# Side-chain replacements in a minibinder against a Photobacterium plasmid stabilization protein

A phenylalanine ring, set on a helix among glutamates and aspartates, marked the binding site on the plasmid stabilization system protein from Photobacterium. Variants of an 88-residue minibinder were compared against this mixed hydrophobic and acidic surface. Every complex was modeled, so structures and binding outcomes alike were predictions rather than measurements.

Target sequence: MKETKLISLSTFENTTFDLIDYFSQWNDANKVIERVEKLIEQFESTVLDNPEMYPICQDIRELFGVANYRIFKSNGLKIVYRYDVSRRVVYAMLMLSDKQDMQKTLIDYCIVHK

Starting binder sequence: SLLPPVDRDAVVRDVARHLRAGSPRAAYEAGQEAVRLRFRGLPLKAQIRRAYVWHRQYKALRAARAGRPPASVQLSAVRRIVEIALAD

Predicted structure:
Amino acid sequence: MKETKLISLSTFENTTFDLIDYFSQWNDANKVIERVEKLIEQFESTVLDNPEMYPICQDIRELFGVANYRIFKSNGLKIVYRYDVSRRVVYAMLMLSDKQDMQKTLIDYCIVHK
Amino acid sequence: SLLPPVDRDAVVRDVARHLRAGSPRAAYEAGQEAVRLRFRGLPLKAQIRRAYVWHRQYKALRAARAGRPPASVQLSAVRRIVEIALAD
């Protein structure tokens, strides 16, 4: 069986760095980074095994009429990703906390930012 | 890894050129691309950690230069942050 590949989009990097910078204002930066790394490790190890197991992102479905974006959630953080079945590639799109507005983040980082 | 090494001198010149031209977004992206190439093939968490090192080094350089003319950017300052970000 061919391996599923994981690609990080620039929007994923940008949202991740902004989240780390934001939380590091009130928390030890090394602990914030470790929490993010643990989430990414869990995401990589579980999503690559079964990319279609996690719930469809309803906000993207509602806004754009597409159902190939999904949400991986752990410990108050979440990763929005897309799976391209034909290429067997997972694209990590956004990093969010539960406190962030999904639609605003999509506009700020995906429609306007890129 | 058998991937070609990143040409650090070229990256330093490219980042500095963009900074001196008043194009800080292009400067950031040049370093970001160099980091992606240098650490391609590592687990995603490690790639993100390395990209975050560049992010922080770049922001620190920009903050330290607030109010200074773009043309006064020194190659040595740019080299310092590029070499930190691309280090093993």
């Amino acid at each position: 069986m061919k391996e599923t590949k994981l690609i990080s989009l620039s929007t994923f990097e940008n949202t991740t760095f902004d989240l780390i910078d934001y939380f590091s204002q009130w928390n030890d930066a090394n602990k914030v980074i470790e929490r993010v790394e643990k989430l990414i490790e869990q995401f990589e190890s579980t999503v690559l095994d079964n990319p279609e197991m996690y719930p469809i992102c309803q906000d993207i479905r509602e806004l754009f009429g597409v159902a190939n974006y999904r949400i991986f959630k752990s410990n108050g953080l979440k990763i929005v990703y897309r799976y391209d079945v034909s290429r067997r590639v997972v694209y990590a799109m956004l990093m969010l906390s539960d406190k962030q507005d999904m639609q605003k983040t999509l506009i700020d980082y995906c429609i306007v930012h890129k | 890894s058998l991937l070609p090494p990143v040409d650090r001198d070229a990256v330093v010149r490219d980042v500095a050129r963009h900074l001196r031209a008043g194009s800080p977004r292009a400067a950031y992206e040049a370093g970001q691309e160099a980091v992606r190439l240098r650490f391609r093939g590592l687990p995603l968490k490690a790639q993100i950690r390395r990209a975050y090192v560049w992010h922080r080094q770049y922001k620190a350089l920009r903050a330290a230069r607030a109010g200074r003319p773009p043309a006064s950017v020194q190659l040595s300052a740019v080299r310092r942050i590029v070499e930190i970000a691309l280090a093993d």

In the starting design, the binder's third helix laid Leu44 and Ile48 against target Ile40, and Ala51, Tyr52 and His55 around the ring of target Phe17. Its Lys45 and Arg49 paired with target Glu41 and Glu37, respectively, and its Arg56 and Lys59 with target Asp21. From the second helix, Gln32 and Arg36 reached target Glu13. Each design was built on the best one so far, called the current lead, and all replacements were in the binder.

1. P43Y and A51Y sharply reduced predicted binding. The binder's loop residue Pro43 had only grazed target Glu44, while Ala51 had rested against target Phe17. With both tyrosines present, no reliable complex emerged. A large ring at position 51 may have crowded the phenylalanine, although losing the rigid proline could also have mattered.

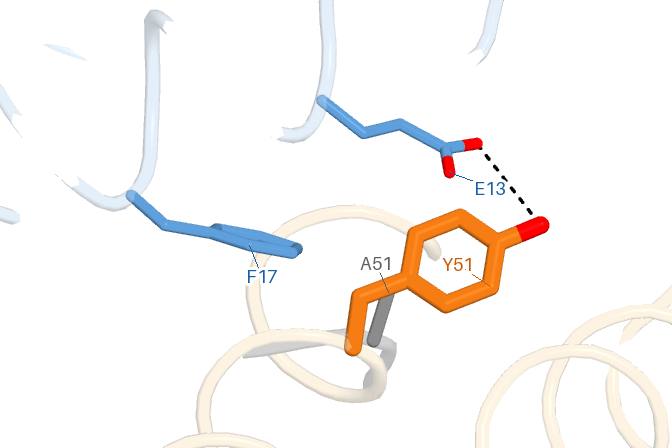
A51Y beside target Glu13 and Phe17, with the old side chain in gray, the new one in orange and target residues in blue. Each close-up shows one of several predicted models, with close polar atoms joined by dashes; only those that persist from model to model count as bonds in the text.

2. With K45N, I48V and Y52H, predicted binding was essentially unchanged. Binder Asn45 gave up the salt bridge to target Glu41, Val48 traded target Glu13 for Phe17, and His52 kept the tyrosine's packing without its hydrogen bond to target Asp21. The surviving hydrophobic contacts may have been enough to hold the helix. The starting design remained the current lead.

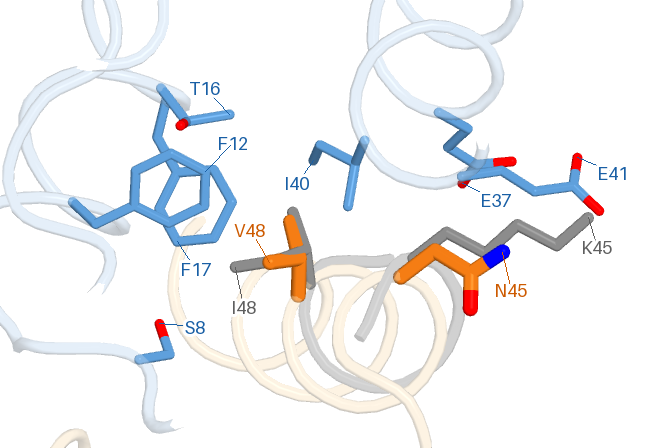
I48V and K45N near target Phe12, Phe17, Glu37, Ile40 and Glu41.

3. R36L with H55L was expected to hurt binding badly. Binder Arg36 had formed a salt bridge with target Glu13, and His55 had touched target Phe17 while hydrogen-bonding to Asp21. Leucine can make neither polar interaction, which may explain why this design could not be placed with confidence.

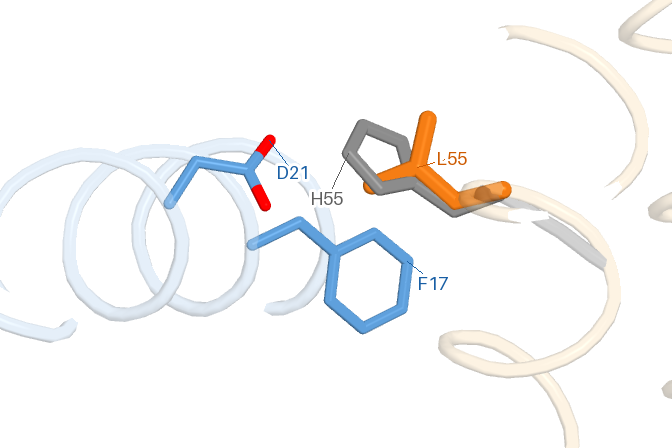
H55L overlaid on the earlier design's pose, with target Phe17 and Asp21.

4. R25Q, R49V and Y52F left predicted binding about level. Binder position 25 had no lasting contact either way, and Val49 exchanged a salt bridge with target Glu37 for simple packing. Binder Phe52 still covered target Phe17, Ile20 and Ile33 but lacked the hydroxyl that had bonded to Asp21. As in design 2, that bond appeared dispensable while a ring stayed in place.

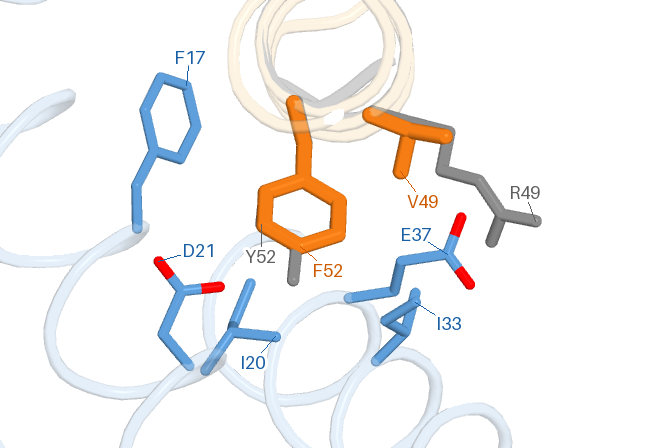
Y52F and R49V with target Phe17, Ile20, Asp21, Ile33 and Glu37.

5. Q32V and R36F together improved predicted binding. The binder's hydrogen bond and salt bridge to target Glu13 both disappeared, leaving Phe36 lying against that glutamate and Val32 just brushing it. Elsewhere, binder Arg49 gained packing against target Glu37. These contacts did not readily explain the gain. Both replacements passed into the current lead.

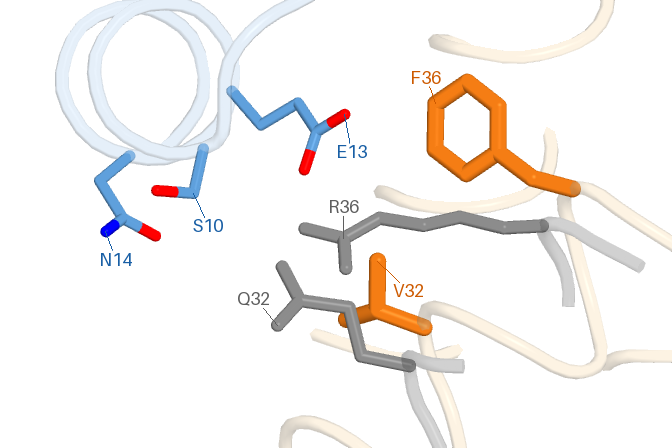
R36F and Q32V facing target Ser10, Glu13 and Asn14.

6. After L44Y, I48W and H55V, predicted binding fell steeply. Binder Leu44 had fitted against target Leu6, Ser8, Ile40 and Glu44, and binder Ile48 against target Phe12 and Ile40. The new design found no dependable binding position. Its large rings may have overfilled that patch, and valine could not reproduce the hydrogen bond from His55 to target Asp21.

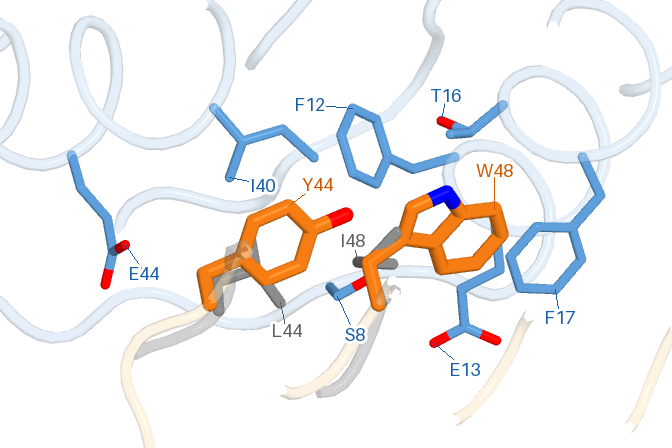
L44Y and I48W superimposed on the earlier design's pose, near target Ser8, Phe12, Ile40 and Glu44.

7. V32Q, F36R and A51G were expected to help binding. The binder's restored Gln32 hydrogen-bonded to target Glu13 and Asn14, while Arg36 regained its salt bridge and bonded to the backbone of target Ser8. Binder Gly51 scarcely met target Phe17, but Ile48 now reached both that ring and target Glu13. This design became the current lead and differed from the start only by A51G, which isolated the glycine's benefit. Removing a methyl group probably let neighboring side chains settle closer to the target.

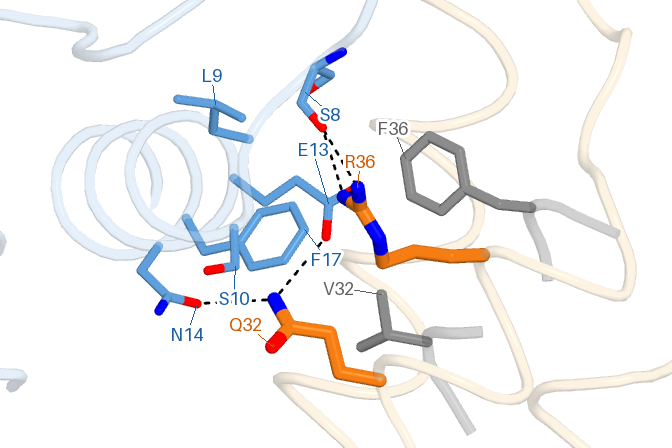
F36R and V32Q with target Ser8, Glu13, Asn14 and Phe17.

8. The combination Y28R, Q32I and R49Y greatly reduced predicted binding. Binder Arg28 gained a hydrogen bond to target Asn14, but Ile32 leaned on target Phe17 in place of bonding to Glu13 and Asn14. Binder Tyr49 met target Ile33 and lost the salt bridge to Glu37. Since designs 4 and 5 had tolerated similar polar losses, poor fit may have contributed: binder Arg36 also let go of target Ser8, and Ile48 of target Phe17.

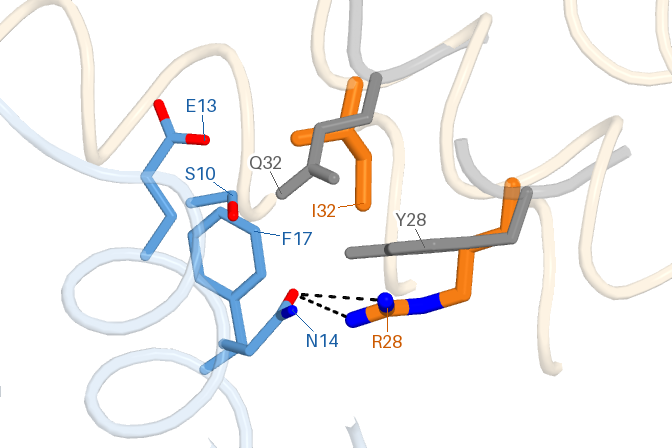
Q32I and Y28R beside target Ser10, Glu13, Asn14 and Phe17.

9. Y52W and K59Y made little difference to predicted binding. Binder Trp52 covered the same hydrophobic residues as the tyrosine and touched target Asp21 without a hydrogen bond. Binder Tyr59 made no persistent contact, and the salt bridges from positions 56 and 59 to that aspartate vanished. Added packing, including binder Arg49 against target Ile33, may have offset the losses.

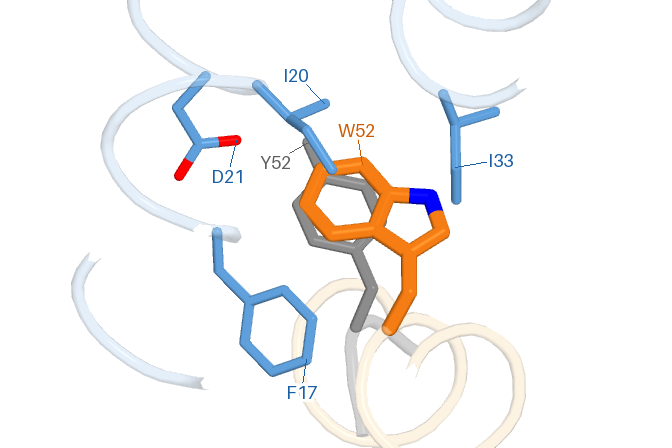
Y52W among target Phe17, Ile20, Asp21 and Ile33.

10. For A16V, Y52R and H55R, predicted binding was far weaker, and no trustworthy arrangement of the two proteins was found. Binder Ala16 had made no regular contact, whereas Tyr52 and His55 had both lain against target Phe17. Arginines might seem suited to nearby target Asp21, but their flexible, charged chains were probably poor substitutes for rings on this hydrophobic patch.

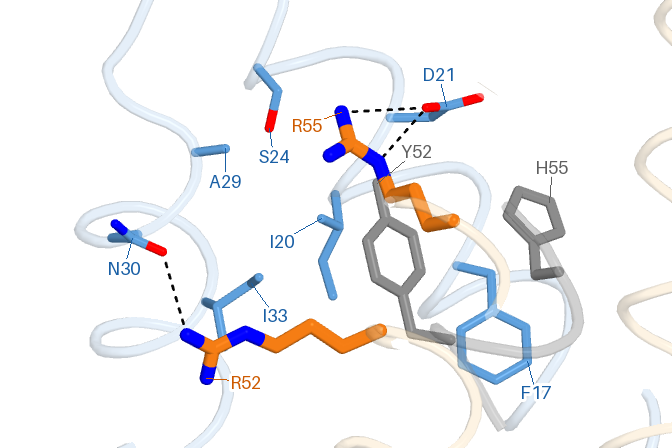
Y52R and H55R near target Phe17, Ile20, Asp21 and Ile33.

11. F39Y, H55Y and L75R gave no clear change in predicted binding. Binder positions 39 and 75 made no sustained contact before or after. Binder Tyr55 kept the histidine's interactions with target Phe17 and Asp21 and added a hydrogen bond to target Asp18. Binder Tyr28 also engaged target Asn14, while Lys45 slipped off target Glu37. The new bonds brought no net advantage, and design 7 remained the current lead.

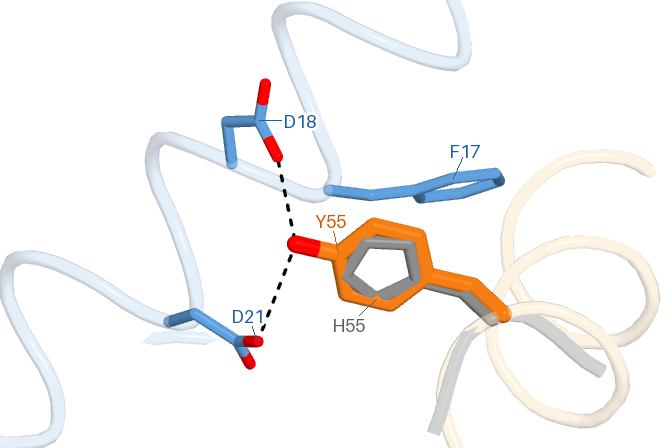
H55Y with target Phe17, Asp18 and Asp21.

12. R36I and G51S were expected to hurt binding severely. Binder Ile36 still touched target Glu13 but lost the arginine's polar bonds. Binder Ser51 hydrogen-bonded to that glutamate and pressed on target Phe17, while Tyr52 and Arg56 lost their bonds to target Asp21. A side chain at position 51 may have nudged the helix out of place, though its effect could not be separated from that of R36I.

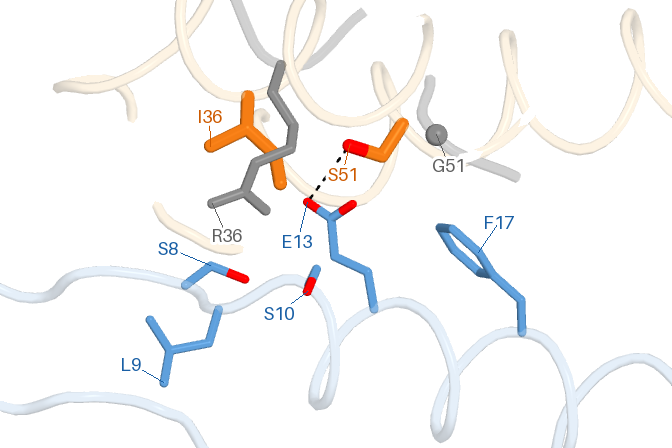
R36I and G51S alongside target Ser8, Glu13 and Phe17.

13. With L44M, K45H and Y52F, predicted binding was reduced. Binder Met44 left target Ile40 and spread onto target Phe12, Phe43, Glu44 and Ala92. Binder His45 swapped the salt bridge with target Glu41 for hydrogen bonding to Glu44, and Phe52 lost the bond to target Asp21. Those polar losses had been tolerated before, so the longer methionine may have shifted the fit, consistent with binder Ile48 leaving target Phe17.

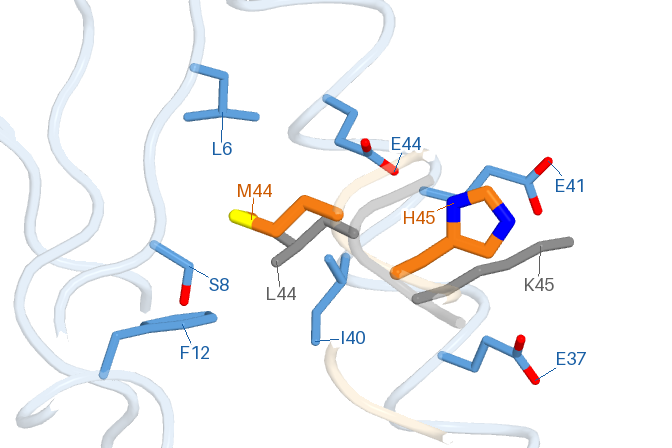
L44M and K45H near target Leu6, Phe12, Ile40, Glu41 and Glu44.

14. G51L, K59Q and E83D lowered predicted binding. Binder Leu51 lay against target Glu13 and Phe17, but Gln32 lost its hydrogen bonds and Arg36 released the backbone of target Ser8. Bulk at position 51 may have propped the surfaces apart. Binder Gln59 also gave up the salt bridge to target Asp21, while position 83 made no lasting contact.

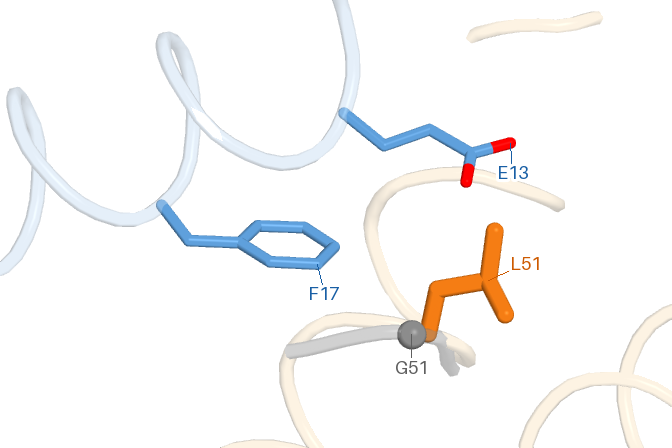
G51L next to target Glu13 and Phe17.

15. Q32F, I48F and G51L produced a large drop in predicted binding, with no convincing complex. Binder Gln32 had bonded to target Glu13 and Asn14, and Ile48 had nestled among target Phe12, Glu13, Phe17 and Ile40. All three replacements added volume, plausibly more than this closely fitted region could accept.

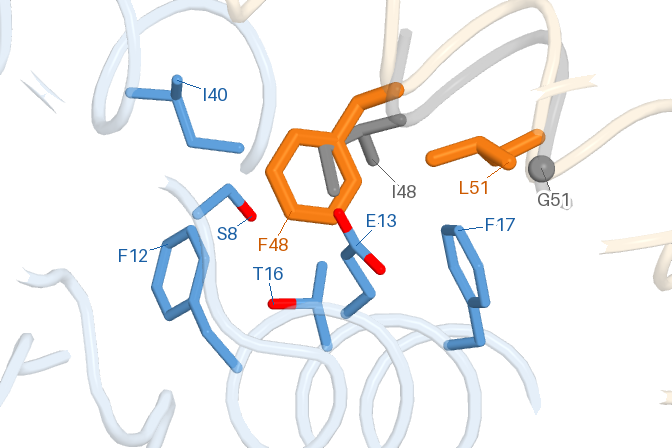
I48F and G51L with target Phe12, Glu13, Phe17 and Ile40.

16. With P4V, L44V and H55Y, predicted binding was improved. Binder Val44 kept the leucine's contacts with target Leu6, Ser8 and Ile40, and position 4 had no stable contact. As in design 11, binder Tyr55 rested on target Phe17 and bonded to Asp18 and Asp21, while binder Tyr28 engaged target Asn14. Tyrosine suits a ring flanked by acids, but it had brought no net gain in that design, so no single replacement could take the credit. All three were kept.

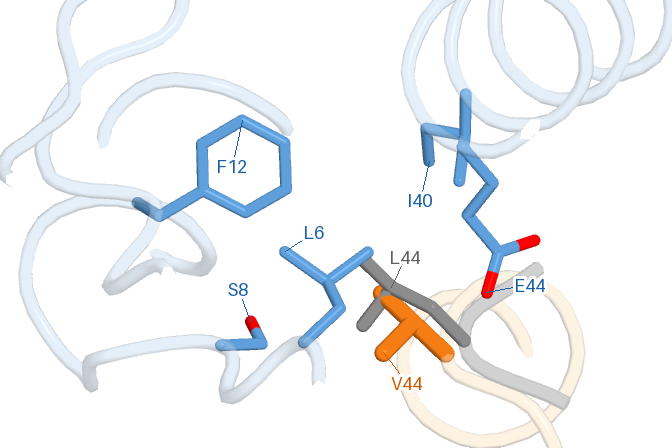
L44V beside target Leu6, Ser8 and Ile40.

Design 16 was the best overall. It carried P4V, L44V, A51G and H55Y, and its predicted binding was far better than that of the start, with a confidently modeled interface.

Final binder sequence: SLLVPVDRDAVVRDVARHLRAGSPRAAYEAGQEAVRLRFRGLPVKAQIRRGYVWYRQYKALRAARAGRPPASVQLSAVRRIVEIALAD

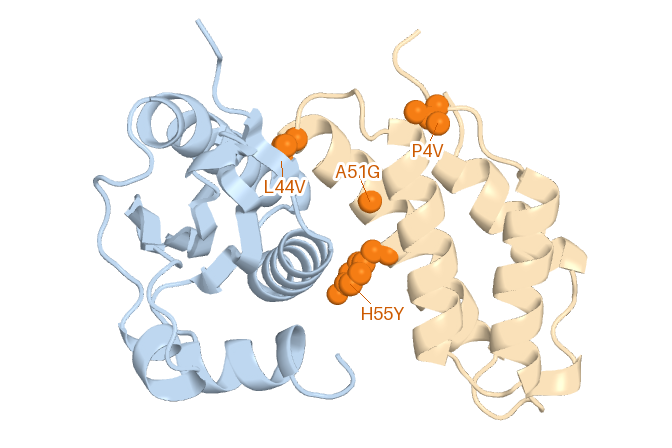
The whole final complex, with the target in pale blue, the binder in pale orange and side chains that differ from the start as orange spheres.

The predictions favored a binder that fitted closely around target Phe17. That meant glycine at binder position 51 and rings at 52 and 55. Several aromatic residues served at 52, and tyrosine at 55 could reach both target Asp18 and Asp21. Compact aliphatic side chains, such as the binder's Val44 and Ile48, suited the patch around target Leu6, Phe12 and Ile40.

Around this core, the favored design met target Glu13 with Gln32 and Arg36, although a valine and phenylalanine pair also did well there. Positive charges at binder positions 45, 49, 56 and 59 complemented the target's acids, but each of their salt bridges was lost in some design without a clear predicted cost. The predictions disfavored designs with anything larger than alanine at 51, large rings at 44 or 48, or no ring at 52 or 55, though each of these features was only tested alongside other replacements.